# Fitting a nanobody to a basic face of a RelE/StbE toxin

A surface rich in lysine and arginine poses a mixed chemical problem: charged tips need water or polar partners, while the hydrocarbon stems beneath them can pack against nonpolar groups. The target, an addiction module RelE/StbE family toxin from Nevskiaceae, presented such a surface, spread over a strand and helices with hydrophobic residues among the charges.

Target sequence: MKLRFTNRATRDLQRLRAFIADDNPLAARRKIDVLRRSIRTLLDQPQIGREIDQASGMRQWIAGDYVVRYFIDDQILTVNRIWHGKEERPALG

Starting binder, a 124-residue nanobody: QVQLQESGGGLVQAGGSLRLSCAASGRTFSLGTVGWFRQAPGKEREFVATVLLILDFTVYADFVKGRFTLSRDNAKNMVYLQMNSLKPEDTAVYYCGATDSGLLTTNPEDYGYWGQGTQVTVSS

In silico complex, binder last:
Amino acid sequence: MKLRFTNRATRDLQRLRAFIADDNPLAARRKIDVLRRSIRTLLDQPQIGREIDQASGMRQWIAGDYVVRYFIDDQILTVNRIWHGKEERPALG
Amino acid sequence: QVQLQESGGGLVQAGGSLRLSCAASGRTFSLGTVGWFRQAPGKEREFVATVLLILDFTVYADFVKGRFTLSRDNAKNMVYLQMNSLKPEDTAVYYCGATDSGLLTTNPEDYGYWGQGTQVTVSS
């Protein structure tokens, strides 16, 4: 199974890392570790997220304080969006 | 575009160690993937190790477990491959490759950018 982050998901990660690093470097390291382990779990169990759109196969999974929106196509798990649970939920698409 | 430059290769006796470096320049690809591959004469390019840079998410080939470690230096835009307990069968040209997307893959055909390679020779 291959792992892909869309350009939008990559910008989401950049934003999240920047905010975490500014507040508390030690806590930032722990949160990145949690995200990394969560992505490994997702690759091992790709069906763990709830399907939120049947047409696209989009799924959503809560990974600690973060929500991961993703889909699987042609043996590639694509992370479409990732955000903090207290942020406004991104639109589909 | 991304330009990649490997260094750190050389001649070493079996059981020895080498540290390979991959320097990336050009457009910033802090969001991309950097991988190490190797090619012995007459063989296809073989996956060694890869990392998704934004998350420090690493994958190693099965034959590498315990001997090679991938690391990076964010300040220098460098990716390293520490190779320990080297064997004659590790003799190859080692290449670093990159993608400018967030695709983490072990398939060399998915990498769009390559360095020139650095020779590693392990004598018995």

All structures and binding effects here came from prediction and are presumably fair guesses, but none was measured. Numbering is sequential along each chain and follows no antibody scheme.

In the starting model, the binder's CDR2 lay mainly against the target's helices, from L13 to R17 and from R36 to L43. Its CDR3 ran along the target strand from K2 to F5. This design was the initial running best, and each variant was made from the running best of the moment.

## 1. L53F + I54K

Relative to the running best, L53F + I54K weakened the predicted association with the target. In CDR2, I54 had packed against target L13, Q14 and R17, with a backbone hydrogen bond to R17. K54 only grazed Q14, and F53 lost the faint R17 contact of L53. The binder shifted, its L55 moving from target R36 and I39 toward L13 and R17. A lysine near R17 may have been repelled, though neither mutation was isolated.

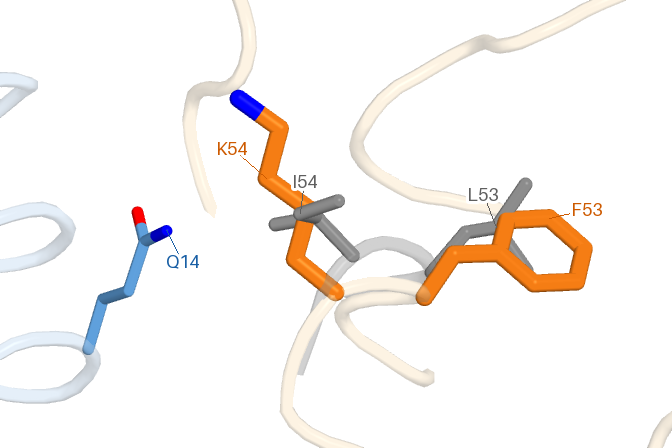
L53F + I54K near target Q14, with the old binder laid onto the new pose; old side chains are gray, new ones orange and target residues blue. Dashes in these pictures mark polar contacts in a single prediction; a bond that most other predictions lack is treated as absent in the text.

## 2. F57V + L103A

F57V + L103A produced much weaker predicted binding. Binder F57 in CDR2 had rested on target R36, I39, R40 and L43, and L103 in CDR3 on target R4. With both shortened, the model could not place the binder reliably. Lost nonpolar surface was a plausible cause at either position.

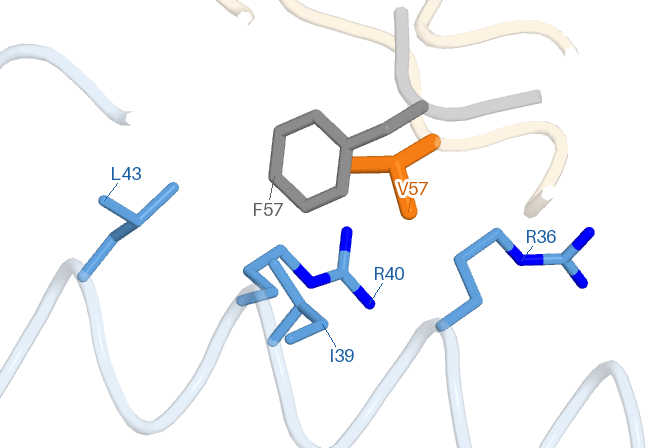
F57V beside target R36, I39, R40 and L43.

## 3. D110H

With D110H, the computed affinity for the target fell sharply. D110 in CDR3 had formed a salt bridge with target K2, and the variant gave no dependable binding geometry. Histidine is mostly neutral, so the result suggested that the negative charge helped anchor this loop.

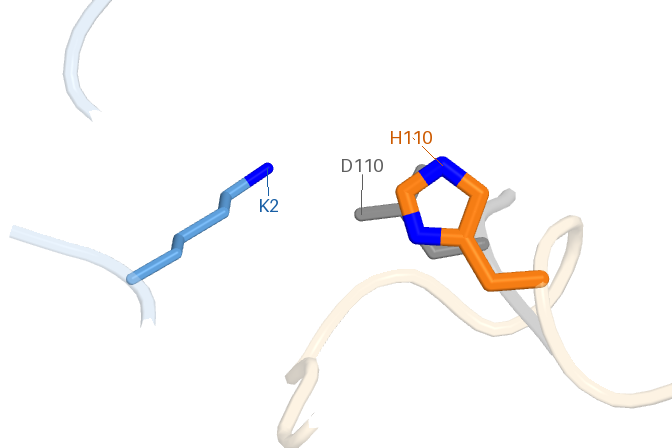
D110H beside target K2.

## 4. F57Q + L104I

The F57Q + L104I variant was predicted to bind far less tightly than the running best, and its placement was uncertain. Glutamine removed the ring that had covered the target's helical patch around I39. Isoleucine replaced binder L104, which had packed on target L3 and paired with its backbone. The two effects could not be separated.

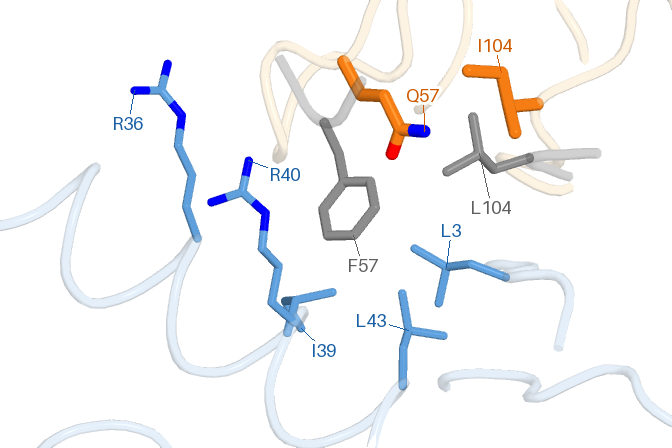
F57Q + L104I with target L3, R36, I39, R40 and L43.

## 5. L55F + D110G

Against the running best, L55F + D110G greatly weakened the modelled association, leaving no credible complex. Binder L55 had packed on target R36 and I39 and hydrogen-bonded to R36 through its backbone. A ring may have crowded that spot, but removing the D110 carboxylate from target K2 could have been enough by itself.

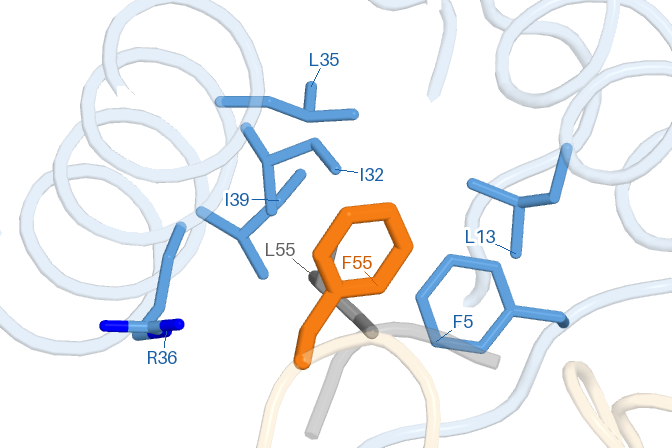
L55F among target F5, L13, I32, L35, R36 and I39.

## 6. N107D

What N107D produced was tighter predicted binding. This CDR3 position only brushed target K2, before and after, and binder L55 lost its packing on target I39, so direct contacts did not explain the gain. A nearly same-sized residue with negative charge may have attracted the basic strand from a distance. The variant became the running best.

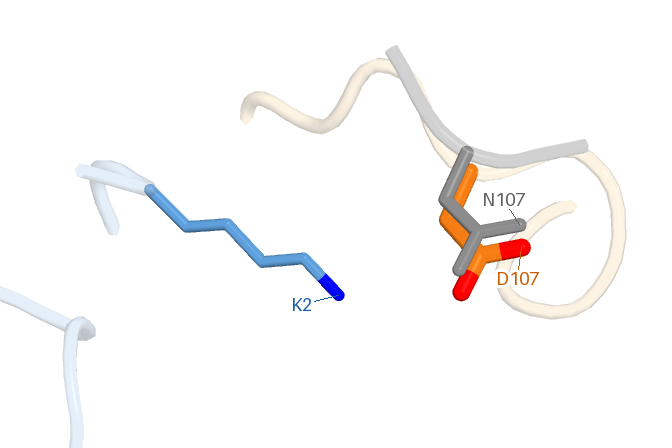
N107D near target K2.

## 7. L55F + F57Q

With L55F + F57Q, the expected affinity dropped steeply, and no trustworthy arrangement emerged. In the running best, binder L55 sat among target F5, L13 and L35, while F57 covered the neighboring helical patch. Both mutations had appeared in earlier unfavorable pairs, but neither had been tested alone.

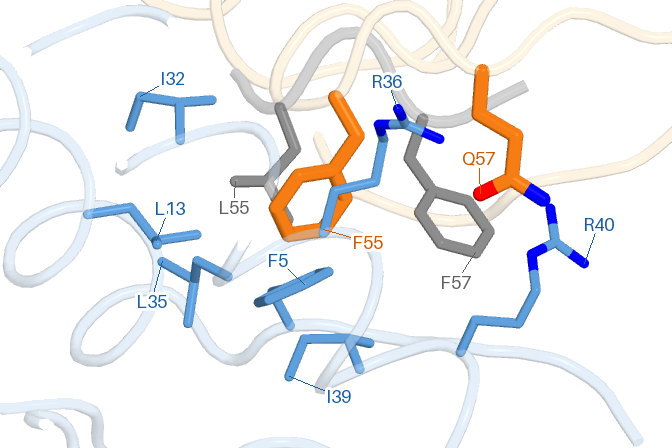
L55F + F57Q with target F5, L13, I32, L35, R36, I39 and R40.

## 8. L52F + L103M

The L52F + L103M variant bound less tightly than the running best in the prediction. In CDR2, F52 kept the leucine's contact with target F5 and also reached L13. M103 lay on target R4, whereas L103 had been resting on K2. Wider contact at position 52 was therefore not enough to improve this pair.

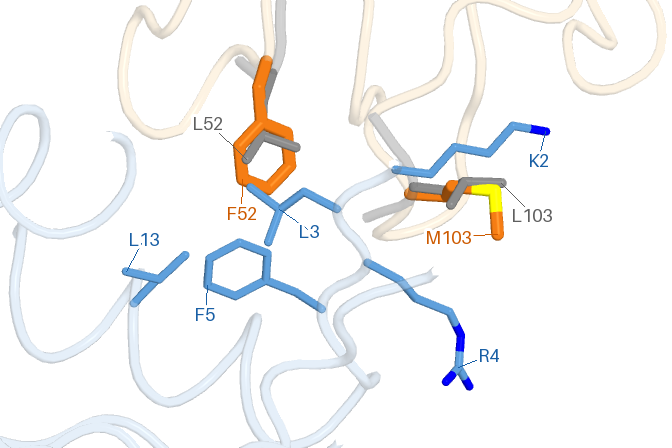
L52F + L103M with target K2, L3, R4, F5 and L13.

## 9. G102W + D110E

Relative to the running best, G102W + D110E markedly weakened the predicted association. In CDR3, W102 kept the glycine's backbone hydrogen bond to target F5 and added packing on F5 and T10, while E110 still bridged to target K2. The contacts offered no explanation, although the bulky indole or the longer acid might have introduced strain.

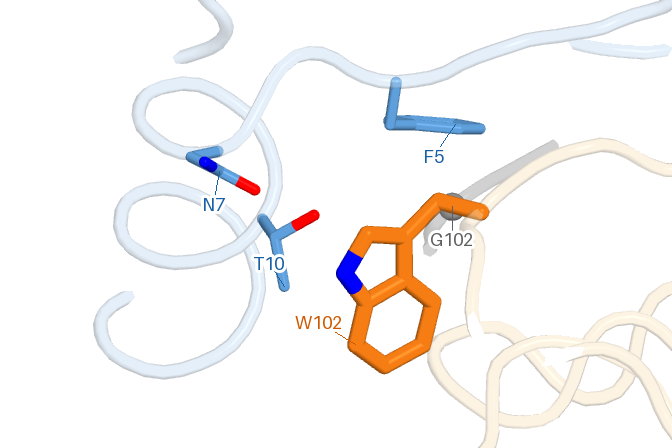
G102W beside target F5, N7 and T10.

## 10. D110Y

D110Y gave weaker computed binding. The salt bridge from binder D110 to target K2 gave way to a glancing tyrosine contact. As with histidine, an uncharged ring appeared to be a poor substitute for a carboxylate facing lysine.

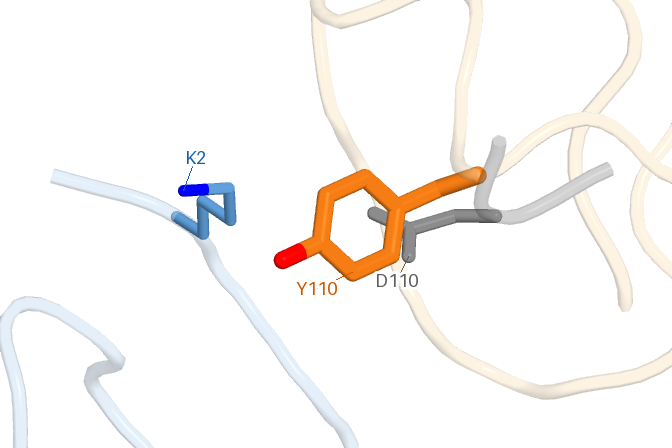
D110Y beside target K2.

## 11. E109K

With E109K, the predicted affinity stayed about where it was. Neither residue at this CDR3 position made lasting contact with the target. That a charge reversal next to D110 mattered so little suggested that placement counted for more than net charge. The mutation was not kept.

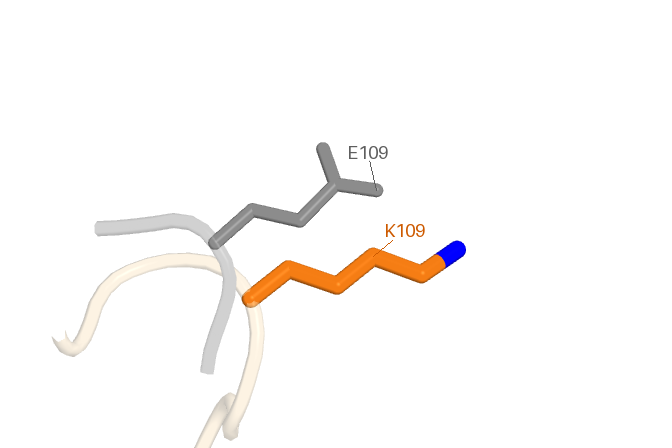
E109K, with no target residue close enough to be drawn.

## 12. I54Q + T105H

The I54Q + T105H variant was modelled as binding much less tightly than the running best. Q54 still lay on target L13, Q14 and R17 but lost the backbone hydrogen bond to R17. In CDR3, H105 gave up the threonine's light touch on target K2. Binder F57 reached target L3, but G102 lost its backbone bond to F5 and D110 its salt bridge to K2, suggesting that CDR3 had loosened from the strand.

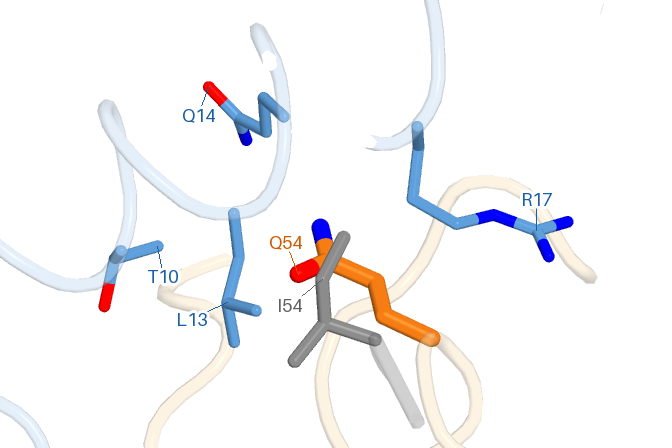
I54Q with target T10, L13, Q14 and R17.

## 13. G32K + G102V

Compared with the running best, G32K + G102V strengthened the predicted association. V102 preserved the backbone bond to target F5 and added side-chain packing on it, though binder I54 lost contact with Q14. Position 32 in CDR1 had no persistent target contact as glycine or lysine. Valine, compact and suited to extended backbones, seemed the likelier contributor, but this was not isolated. Both mutations entered the running best.

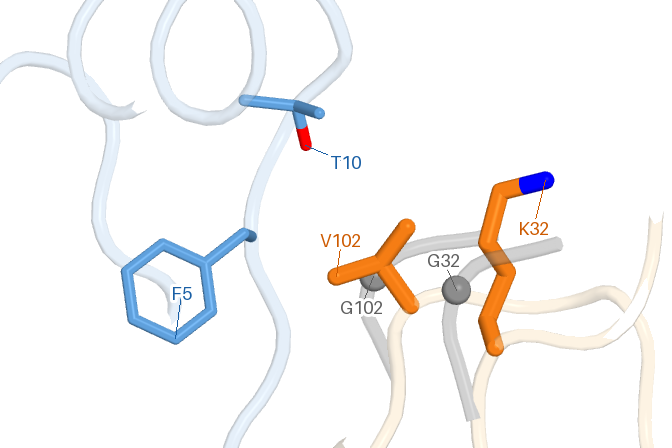
G32K + G102V, with target F5 and T10.

## 14. L103R

What L103R produced was far weaker predicted binding, with no reliable placement on the target. Binder L103 had been lying against target K2 and R4. Leucine can pack on their hydrocarbon stems, whereas arginine probably brought like charges together.

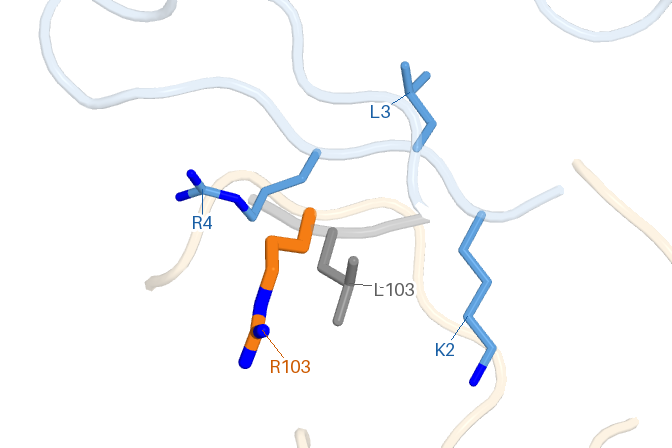
L103R beside target K2, L3 and R4.

## 15. F57W

With F57W, the computed affinity was essentially unchanged. Binder W57 covered target R36, I39, R40 and L43 as phenylalanine had, and also reached L3. The patch apparently accepted a larger aromatic without rewarding it, and F57 was retained.

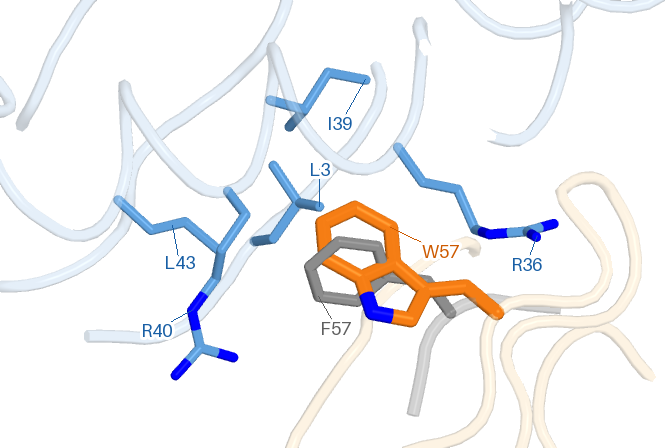
F57W with target L3, R36, I39, R40 and L43.

## 16. L103F

The L103F variant was expected to bind far less tightly than the running best. The ring left target K2 and R4 and packed on F5 instead. Binder V102 lost its backbone bond to F5, L55 its packing on F5, and T105 its packing on K2. The aromatic seemed to have disrupted the loop's alignment with the strand, so hydrophobicity alone was not sufficient here.

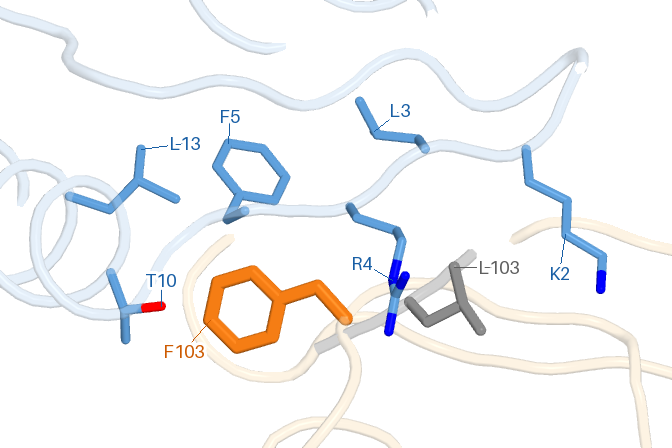
L103F with target K2, L3, R4, F5, T10 and L13.

## 17. F57Y + L103V

Relative to the running best, F57Y + L103V weakened the modelled association. Y57 held on to target I39 and R40 but lost R36 and L43, while V103 kept the contacts with K2 and R4. Elsewhere, binder I54 regained target Q14 and L55 lost F5. The hydroxyl may have displaced the ring, although the smaller valine could also have contributed.

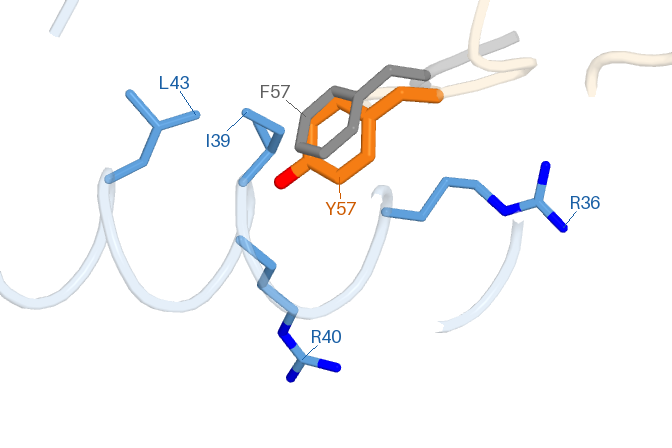
F57Y beside target R36, I39, R40 and L43.

## 18. L103I + L104V

L103I + L104V produced tighter predicted binding. I103 packed on target K2 but no longer on R4, V104 kept both the packing and the backbone bond with target L3, and binder L55 lost contact with F5. The contacts did not account for the gain. These beta-branched residues may jointly have favored an extended loop, though branching had not guaranteed improvement in the pairs containing V103 or I104. Both mutations were kept.

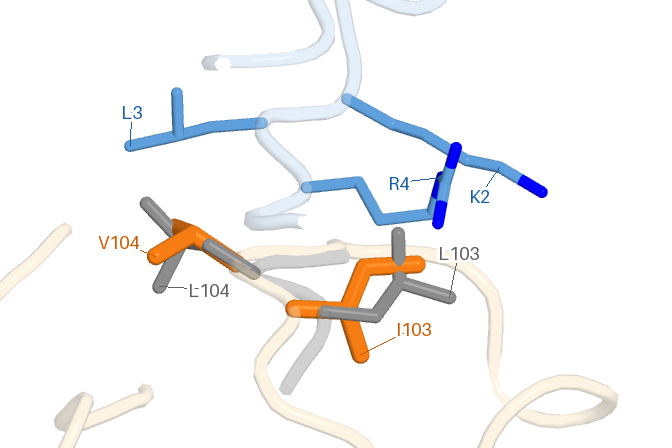
L103I + L104V along target K2, L3 and R4.

## The overall best design

The best design carried G32K + G102V + L103I + L104V + N107D. It was predicted to bind far more tightly than the starting nanobody, through a confidently modelled interface in which binder D107 joined D110 in salt-bridging to target K2.

Final sequence: QVQLQESGGGLVQAGGSLRLSCAASGRTFSLKTVGWFRQAPGKEREFVATVLLILDFTVYADFVKGRFTLSRDNAKNMVYLQMNSLKPEDTAVYYCGATDSVIVTTDPEDYGYWGQGTQVTVSS

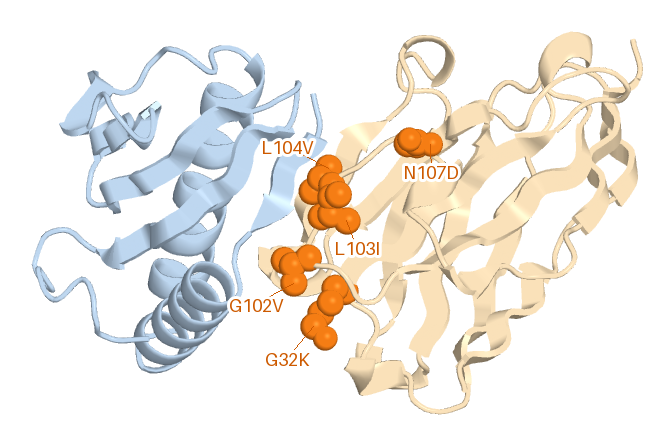
The whole final complex, with the target pale blue, the binder pale orange and side chains that differ from the start as orange spheres.

## What this target wants from a binder

Along the target strand, the predictions favored a CDR3 that paired its backbone with F5 and L3 through binder positions 102 and 104. The best combination was valine, isoleucine and valine at 102 to 104, although these were never tested singly. Aspartates at 107 and 110 suited target K2, and T105 packed against it. The predictions argued against arginine or phenylalanine at 103, and against trading D110 for histidine or tyrosine.

On the helices, they favored a large nonpolar aromatic at binder position 57, with phenylalanine and tryptophan about equal over target R36, I39, R40 and L43. The best design also kept aliphatic residues in CDR2: L52 on target F5, I54 on L13 and Q14, and L55 on L13 and L35. Backbone hydrogen bonds from binder 54, 55 and 58 engaged R17, R36 and R40. Polar residues at 54, phenylalanine at 52 or 55, and valine, glutamine or tyrosine at 57 appeared only in unfavorable pairs, so the case for avoiding them was less certain.